# A nanobody against ribosomal protein eL30

A tyrosine on a helix of eL30, a protein of the eukaryotic large ribosomal subunit, sits in the middle of this site, with leucines, a methionine and glutamates around it. The binder is a 117-residue nanobody. Every structure and outcome here, including any effect on binding, is predicted by computation and has not been measured.

Target sequence: MVATKKTKKSLESINSRLQLVMKSGKYVLGYKQTLKMIRHGKVKLVILANNCPALRKSEVEYYAMLAKTGVHHYSGNNIELGTACGKYYRVCTLAIIDPGDSDIIRNMPEQTGEK

Starting nanobody: QVQLQESGGGLVQAGGSLRLSCAASGSISENIIFGWYRQAPGKQRELVAVIIGSRSGEADSVKGRFTISRDNAKNTVYLQMDSLRPEDTAVYYCNALDTSSPEYIYWGQGTQVTVSS

Co-folded model of the target and the binder:
């Protein structure tokens, strides 16, 4: 399948931008810490794995919308997101507090199959 | 348990307005978050508005055009949709998230909104 507005490079690009956040920025991992930071107004961007349970996904989306925090729906599952964050465990939810040297917030591409 | 019943959908010309209603019944707790989602043909369901108590927010794609509100006396949530565009055509779903323990999520059946050019 070929999509003119969508390339496989955007998926690889998000992983590279995430790795730079992990090296140079500030973040929290996990559902409860993400909600806590959203409520405190500290979060610049939230990333959700594609297999995040519907209840958790909805709750995070709701609080993010109230806080005017962007949400990116990562195309991979919680194993793939964990690996992208350089972790040996699954990551369902990630909150970026400070992107550091990463341009992940300024140049977020359109999400595949979701807006 | 919570039951949700949407109404107010229909066919409207571009630039027009509609007001969707979502009547909530059952065990309404103080920790319930209400939202409106929409799903256009061939698209994934997306959150367009949310309300908790007196706090509310709308998605950037509809900001300034859609307004969520709630009448606590009637346990009814509204979505006022102004300056409608053909791209707003979708099935609109009312949603309630009960954040009490145990947490529950409830969906309405949906109401069709069709915006003609």
């Amino acid at each position: 399948m070929v999509a003119t507005k969508k390339t496989k490079k955007s998926l690889e690009s998000i992983n590279s931008r995430l790795q730079l956040v992990m090296k140079s920025g500030k973040y929290v991992l996990g559902y409860k810490q993400t909600l806590k930071m959203i409520r405190h107004g500290k979060v610049k961007l939230v990333i959700l794995a594609n297999n995040c349970p519907a209840l958790r996904k909805s709750e995070v989306e709701y609080y993010a919308m109230l806080a005017k925090t962007g949400v990116h729906h990562y195309s991979g599952n919680n194993i793939e997101l964990g690996t992208a964050c350089g972790k040996y465990y699954r990551v369902c939810t990630l909150a970026i507090i400070d992107p550091g040297d990463s341009d992940i917030i300024r140049n977020m591409p359109e999400q595949t199959g979701e807006k | 348990q919570v039951q949700l019943q949407e109404s107010g959908g229909g066919l409207v010309q571009a630039g027009g307005s509609l007001r969707l209603s979502c009547a909530a019944s059952g065990s309404i707790s103080e920790n319930i978050i209400f939202g409106w989602y929409r799903q256009a043909p061939g698209k994934q369901r997306e959150l367009v508005a949310v309300i908790i108590g007196s706090r509310s927010g709308e998605a950037d794609s509809v900001k300034g055009r859609f307004t969520i509100s709630r009448d606590n006396a009637k346990n009814t949530v509204y979505l006022q949709m102004d300056s409608l565009r053909p791209e707003d055509t979708a099935v609109y779903y009312c949603n309630a998230l009960d954040t009490s323990s145990p947490e529950y999520i409830y969906w309405g059946q949906g109401t069709q909104v069709t915006v003609s050019s």

Numbering runs sequentially along each chain, with no antibody scheme applied. The tyrosine is target Y62. In the starting model, binder I33, Y37, L47, V50 and L97 pack around it, and binder N95 hydrogen-bonds to it. CDR3 covers target L55 on one side, and CDR2 covers target L66 on the other. Each candidate is built on the best design so far, the incumbent, and compared with it.

## I52H

Binder I52, in CDR2, packs against target L66. The calculation favors histidine here, and the candidate becomes the incumbent. H52 keeps that packing, while binder S56 gains a backbone hydrogen bond to target K68. The flat ring may let the loop settle against the end of the helix.

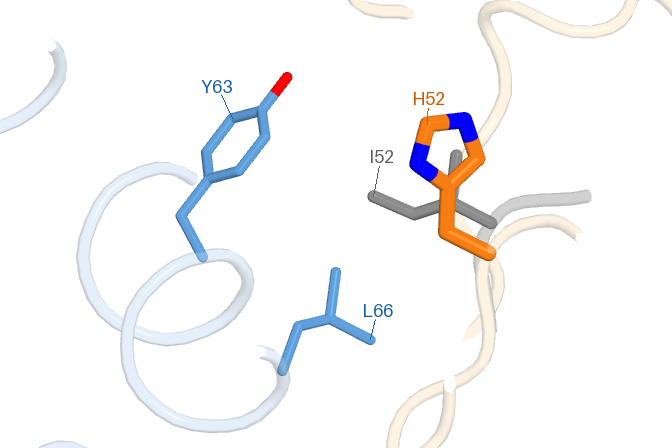
I52H beside target Y63 and L66, with the old side chain in gray, the new one in orange and target residues in blue. Each close-up shows one of several predicted models, with close polar atoms joined by dashes; only those that persist from model to model count as bonds in the text.

## S56T, E58D and I105Q

In CDR2, binder S56 makes the backbone bond to target K68 and E58 grazes target M65; in CDR3, I105 lies against target L55. The combination is favored, and all three changes carry forward. T56 and D58 behave like their predecessors, while Q105 keeps the L55 contact and adds a hydrogen bond to target S58. Glutamine plausibly suits a spot between a leucine and a serine, but no change is tested alone, so the credit cannot be assigned.

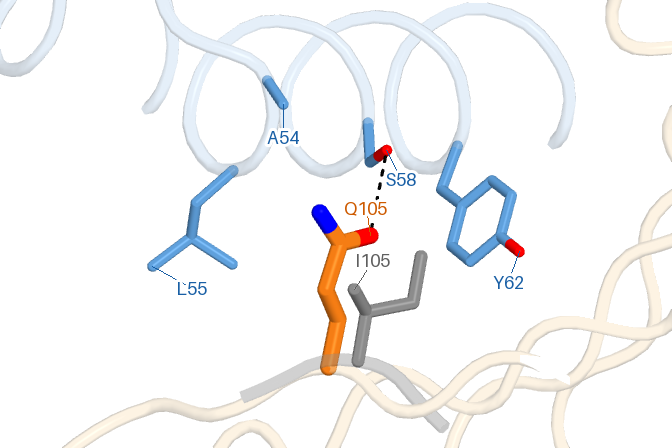
I105Q with target A54, L55, S58 and Y62.

## G57N

Binder G57, in CDR2, only brushes target M65, L66 and K68. Asparagine is strongly disfavored by the calculation, so glycine stays. N57 packs on M65 and hydrogen-bonds to its backbone, so the contacts alone do not explain the result. The loop may need a backbone conformation, or a close approach, that glycine permits.

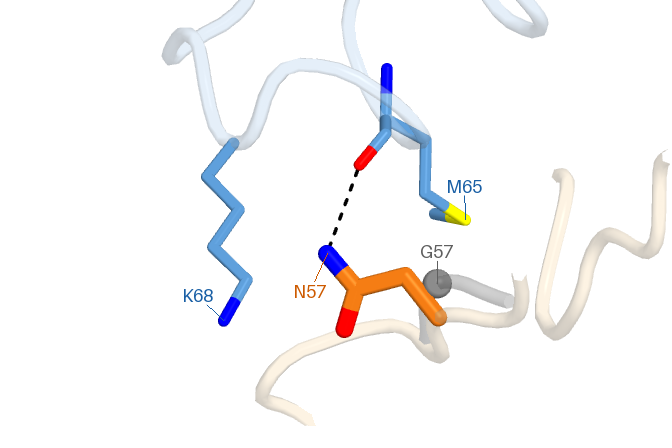
G57N beside target M65 and K68.

## V50Y

Binder V50, in CDR2, nestles among target Y62, M65 and L66. The calculation comes down heavily against tyrosine, and the incumbent stands. No reliable pose emerges, probably because a phenol ring needs more room than this hydrophobic patch allows.

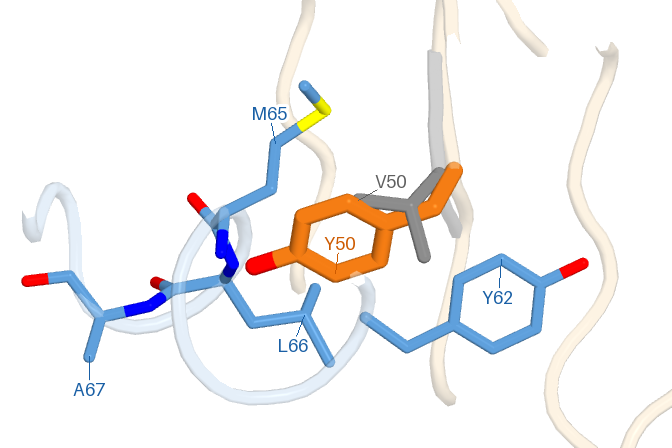
V50Y laid onto the earlier design's pose, with target Y62, M65, L66 and A67.

## N95D

Binder N95, at the base of CDR3, both packs on and hydrogen-bonds to target Y62. Aspartate is disfavored and is not kept. D95 preserves both interactions, although binder R55 loses a hydrogen bond that the incumbent makes to the backbone of target L66. A likely cost is placing a charge in a sheltered spot, on a helix that already carries E59 and E61.

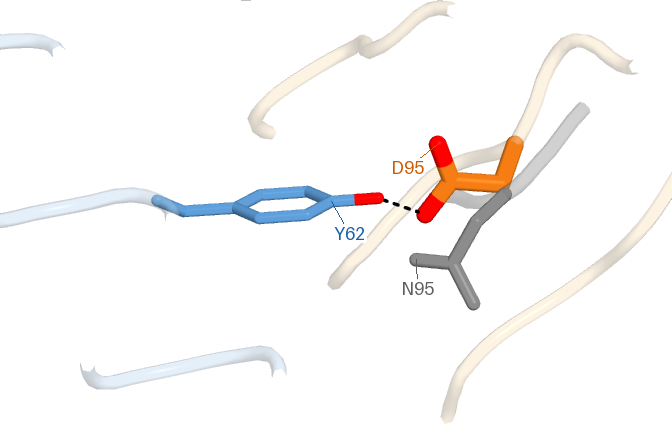
N95D next to target Y62.

## V50L

This change adds a methylene to the binder valine that touches target Y62, M65 and L66. The calculation strongly disfavors it, leaving valine in place. The complex cannot be modelled with confidence. Since leucine is also hydrophobic, size or branching is the likely problem.

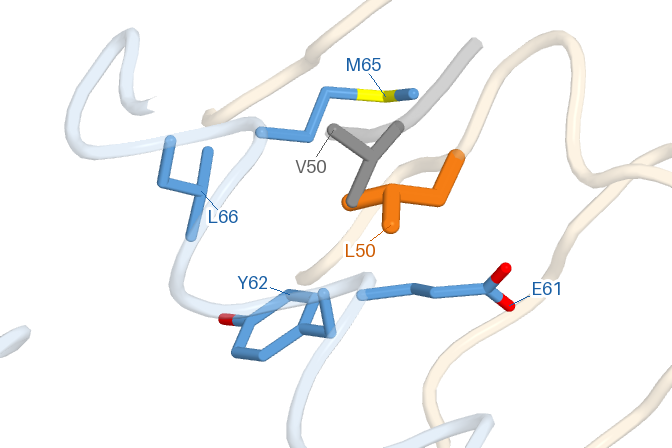
V50L among target E61, Y62, M65 and L66.

## G35E

Binder G35, in CDR1, hydrogen-bonds to target Y62 through its backbone. Glutamate is disfavored by a wide margin and dropped. The model finds no dependable pose. The absence of a side chain probably makes room for the tyrosine, and glutamate would bring both bulk and charge into that space.

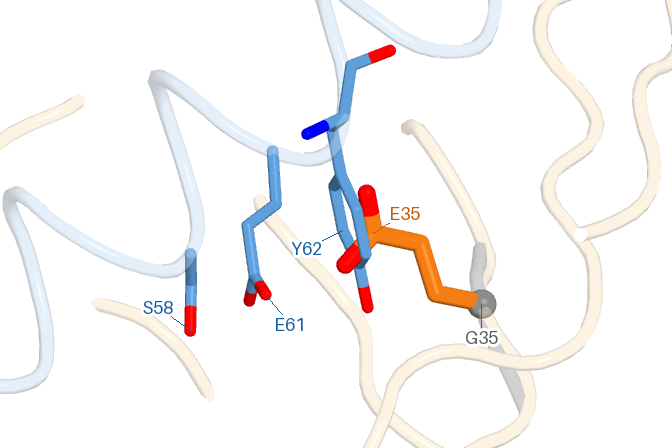
G35E laid onto the earlier design's pose, with target S58, E61 and Y62.

## G57Y

Tyrosine replaces the binder glycine that skims target M65, L66 and K68. The candidate is heavily disfavored, and the incumbent remains. This time the pose itself is uncertain. As with asparagine, the likely explanation is that the loop relies on glycine's flexibility or small size.

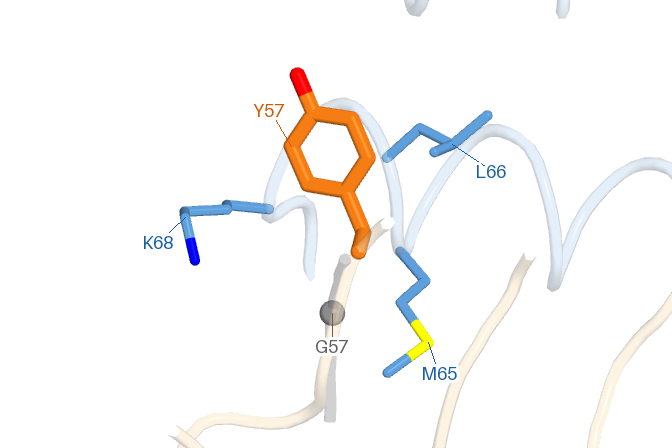
G57Y near target M65, L66 and K68.

## G35F, G57Y and Q105S

Binder G35 bonds to target Y62, G57 lightly touches the M65 to K68 stretch, and Q105 contacts target L55 and S58. The calculation strongly disfavors the set, and none of it is kept. There is no credible pose to inspect. G57Y has the same effect alone, so little can be learned about the other two changes.

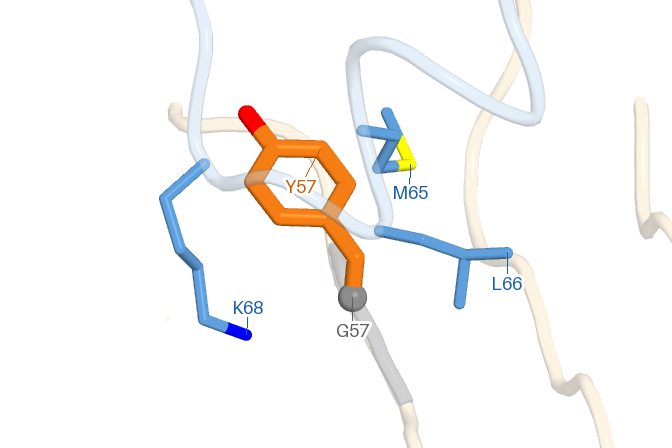
G57Y laid onto the earlier design's pose, with target M65, L66 and K68.

## Q105F

Binder Q105 rests on target L55 and hydrogen-bonds to target S58. With phenylalanine the candidate is disfavored, so glutamine stays. F105 packs against L55, S58 and Y62 but cannot make the hydrogen bond. Broader packing apparently fails to repay the loss of a polar partner for the serine.

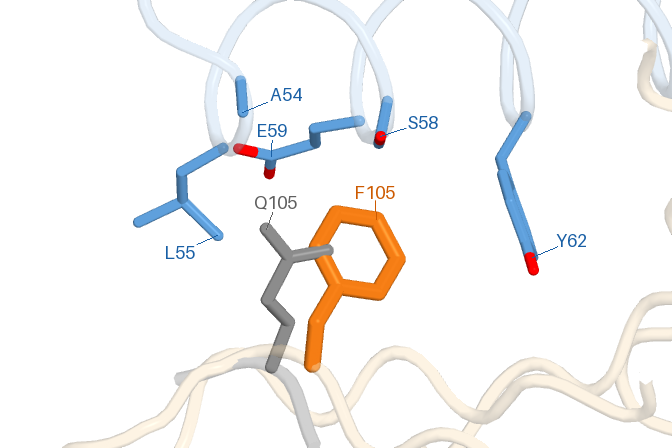
Q105F with target A54, L55, S58, E59 and Y62.

## D58N

Binder D58 sits at the edge of the interface, in slight contact with target M65. This change is favored by the calculation and gives a new incumbent. N58 touches M65 just as lightly, so the contacts offer no explanation. Removing a negative charge may help against a helix bearing glutamates, or may simply suit the nanobody's own loop.

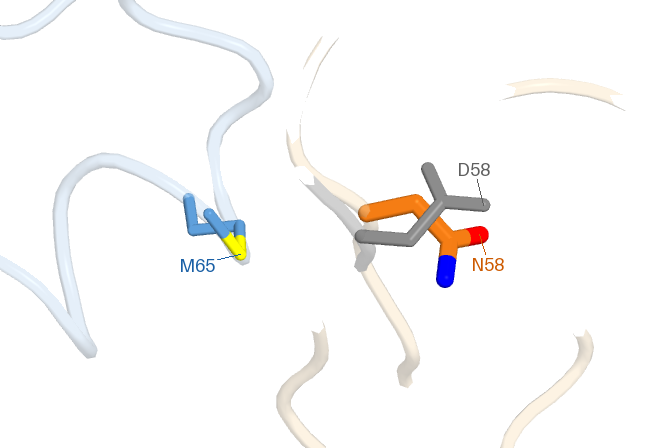
D58N beside target M65.

## G57Y, L97H and Q105T

Here binder G57 lies by target M65, L66 and K68; L97, in CDR3, packs against target E59 and Y62; and Q105 meets target L55 and S58. Together the changes are strongly disfavored, and the incumbent holds. Again no trustworthy pose appears. G57Y could account for that by itself, leaving histidine and threonine unjudged.

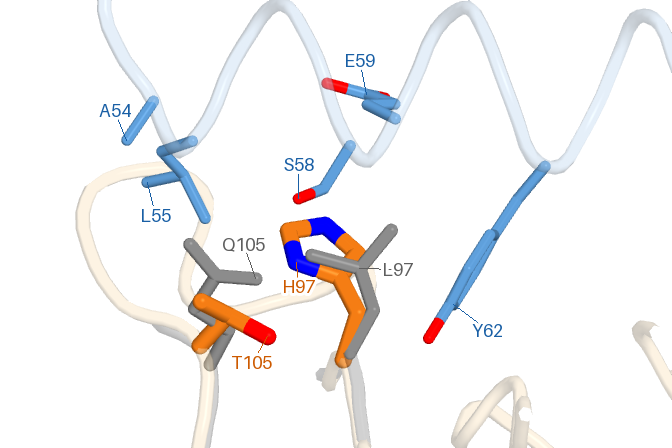
Q105T and L97H laid onto the earlier design's pose, with target A54, L55, S58, E59 and Y62.

## Y104W

Binder Y104, in CDR3, makes only glancing contact with target L55. The calculation weighs heavily against tryptophan, and tyrosine is retained. W104 does pack on L55, but binder Y37 loses its hydrogen bond to target E61. Binder E103 also loses a bond that the incumbent makes to target Y31, along with its unfavorable proximity to target E59. The larger ring seems to shift the surrounding interface.

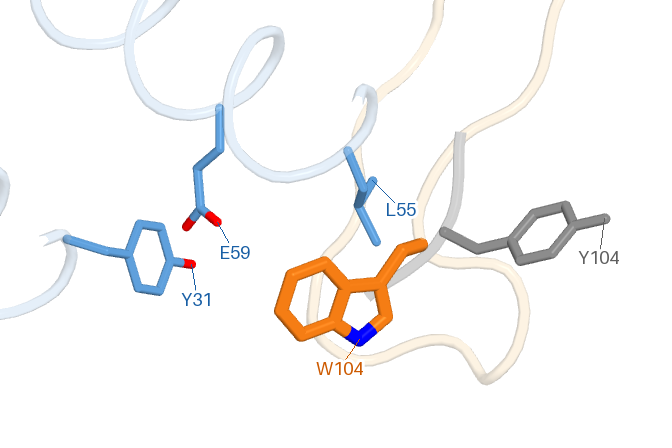
Y104W with target Y31, L55 and E59.

## I33W

Binder I33, in CDR1, lies against target Y62 and Y63. Tryptophan here is sharply disfavored and goes no further. W33 extends the packing to target L66, binder N95 gains a backbone bond to Y62, and binder Y104 packs on target L55. Meanwhile binder E103 leaves target E59 and loses its bond to Y31. The bulk may reseat the nanobody in a poorer fit, despite the added contacts.

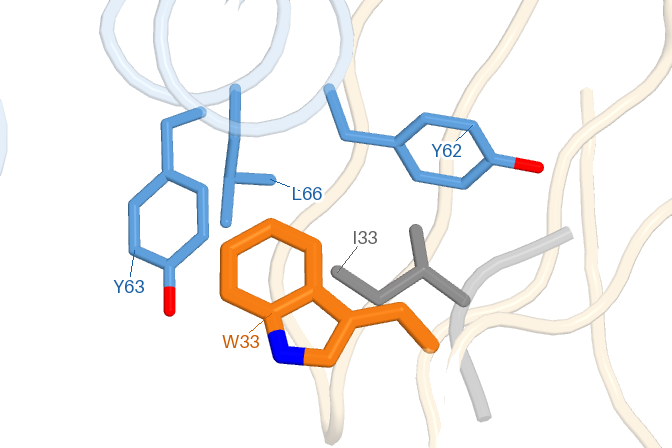
I33W against target Y62, Y63 and L66.

## I28L, F34L and Q105E

In CDR1, binder I28 has no consistent target contact and F34 just reaches target Y62; Q105 engages target L55 and S58. The trio is strongly disfavored by the calculation and discarded. Each new residue keeps its predecessor's contact pattern, but binder E103 loses its bond to target Y31. E105 adds negative charge near an acidic surface, and L34 may disturb the nanobody's core; these possibilities cannot be separated.

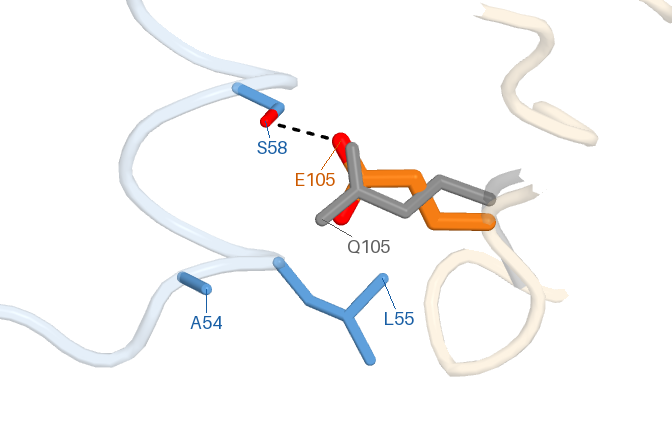
Q105E with target A54, L55 and S58.

## Y104V

Valine replaces the binder tyrosine that brushes target L55. The calculation is essentially indifferent, and the incumbent keeps Y104. V104 makes the same faint contact. The aromatic ring therefore seems dispensable, which fits the idea that tryptophan's trouble is its bulk.

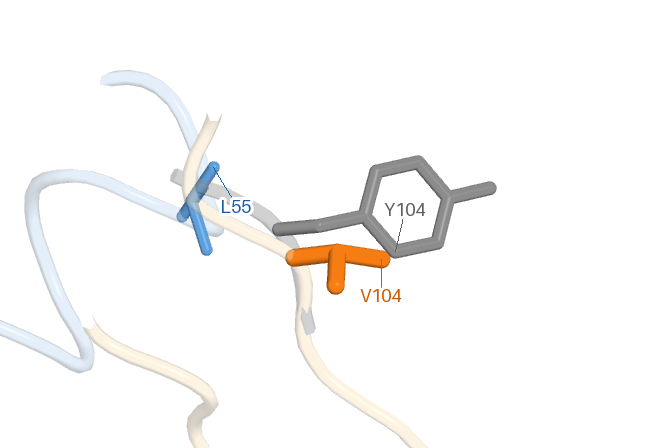
Y104V near target L55.

## G35A, N95H and L97F

All three binder positions meet target Y62: G35 through a backbone hydrogen bond, N95 through a hydrogen bond and packing, and L97 through packing that extends to target E59. The calculation disfavors this candidate by a large margin, so the originals stay. A35 packs on Y62 in place of the backbone bond, while H95 and F97 preserve the old contacts. Binder Y37 trades its bonds to target S58 and E61 for one to Y62, and binder E103 loses target Y31. Enlarging all three residues probably crowds the tyrosine, though none can be blamed individually.

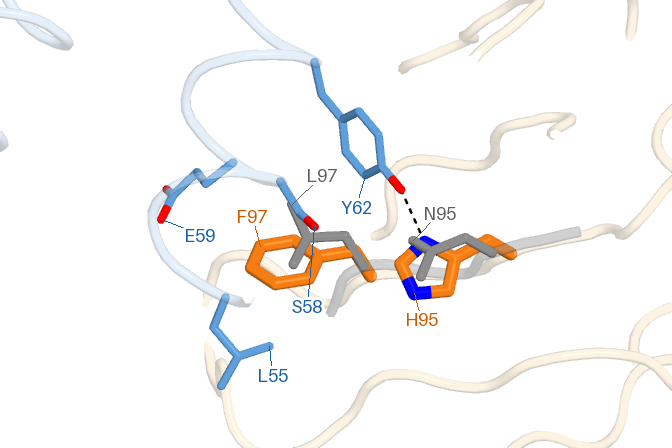
L97F and N95H with target L55, S58, E59 and Y62.

## V50R

Arginine takes the place of the binder valine packed among target Y62, M65 and L66. It is strongly disfavored, and the incumbent is unchanged. No convincing pose results. Tyrosine, leucine and arginine differ in chemistry but all exceed valine in size, which points to limited room.

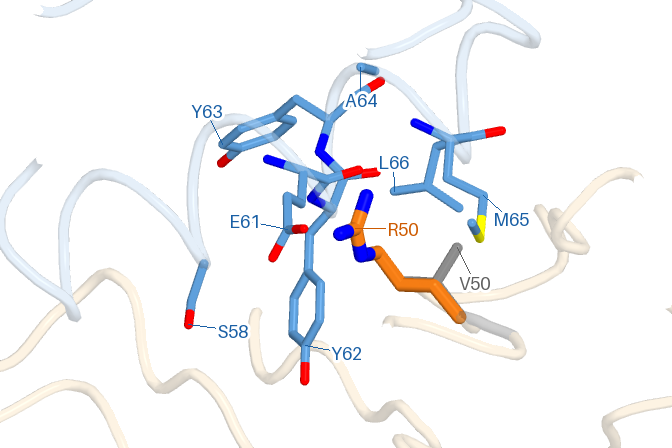
V50R laid onto the earlier design's pose, with target S58 and E61 through L66.

## The design with I52H, S56T, E58N and I105Q

The best design overall is the incumbent from the D58N step, with binder position 58 having passed from glutamate through aspartate to asparagine. The calculation favors it strongly over the start, although its predicted interface is only moderately confident.

Final nanobody: QVQLQESGGGLVQAGGSLRLSCAASGSISENIIFGWYRQAPGKQRELVAVIHGSRTGNADSVKGRFTISRDNAKNTVYLQMDSLRPEDTAVYYCNALDTSSPEYQYWGQGTQVTVSS

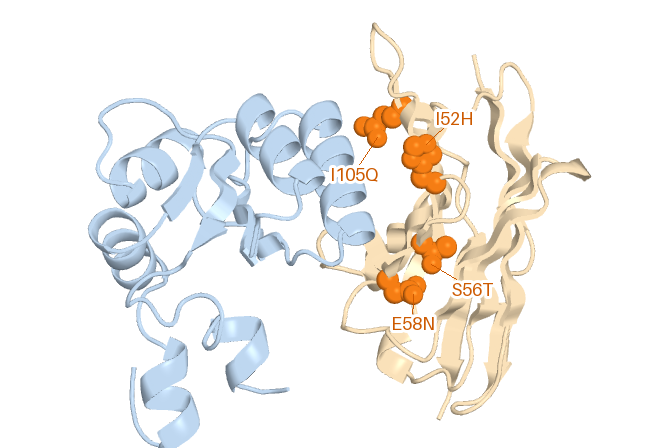
The whole final complex, with the target in pale blue, the binder in pale orange and side chains that differ from the start as orange spheres.

## What this target wants

The predictions favor a close fit around target Y62. Binder I33, L47, V50 and L97 supply aliphatic packing, G35 leaves room and offers its backbone, and neutral N95 provides a hydrogen bond. Framework Y37 packs on the same ring while bonding to target S58 and E61.

The favored changes lie on the flanks. Toward target L66 and K68, the predictions prefer histidine at binder 52 and glycine at 57, with T56 making a backbone bond and asparagine preferred to aspartate at 58. Toward target L55 and S58, they prefer glutamine at binder 105, which can both pack and hydrogen-bond, over phenylalanine. Binder 104 tolerates tyrosine or valine. The bond from binder E103 to target Y31 disappears in several disfavored candidates and may mark a well-seated CDR3.

The predictions argue against larger side chains at binder 33, 50, 57 and 104, and against acidic ones at 35 and 95. On this surface, extra contacts are a poor guide to predicted binding when the side chain that makes them disturbs the fit around it.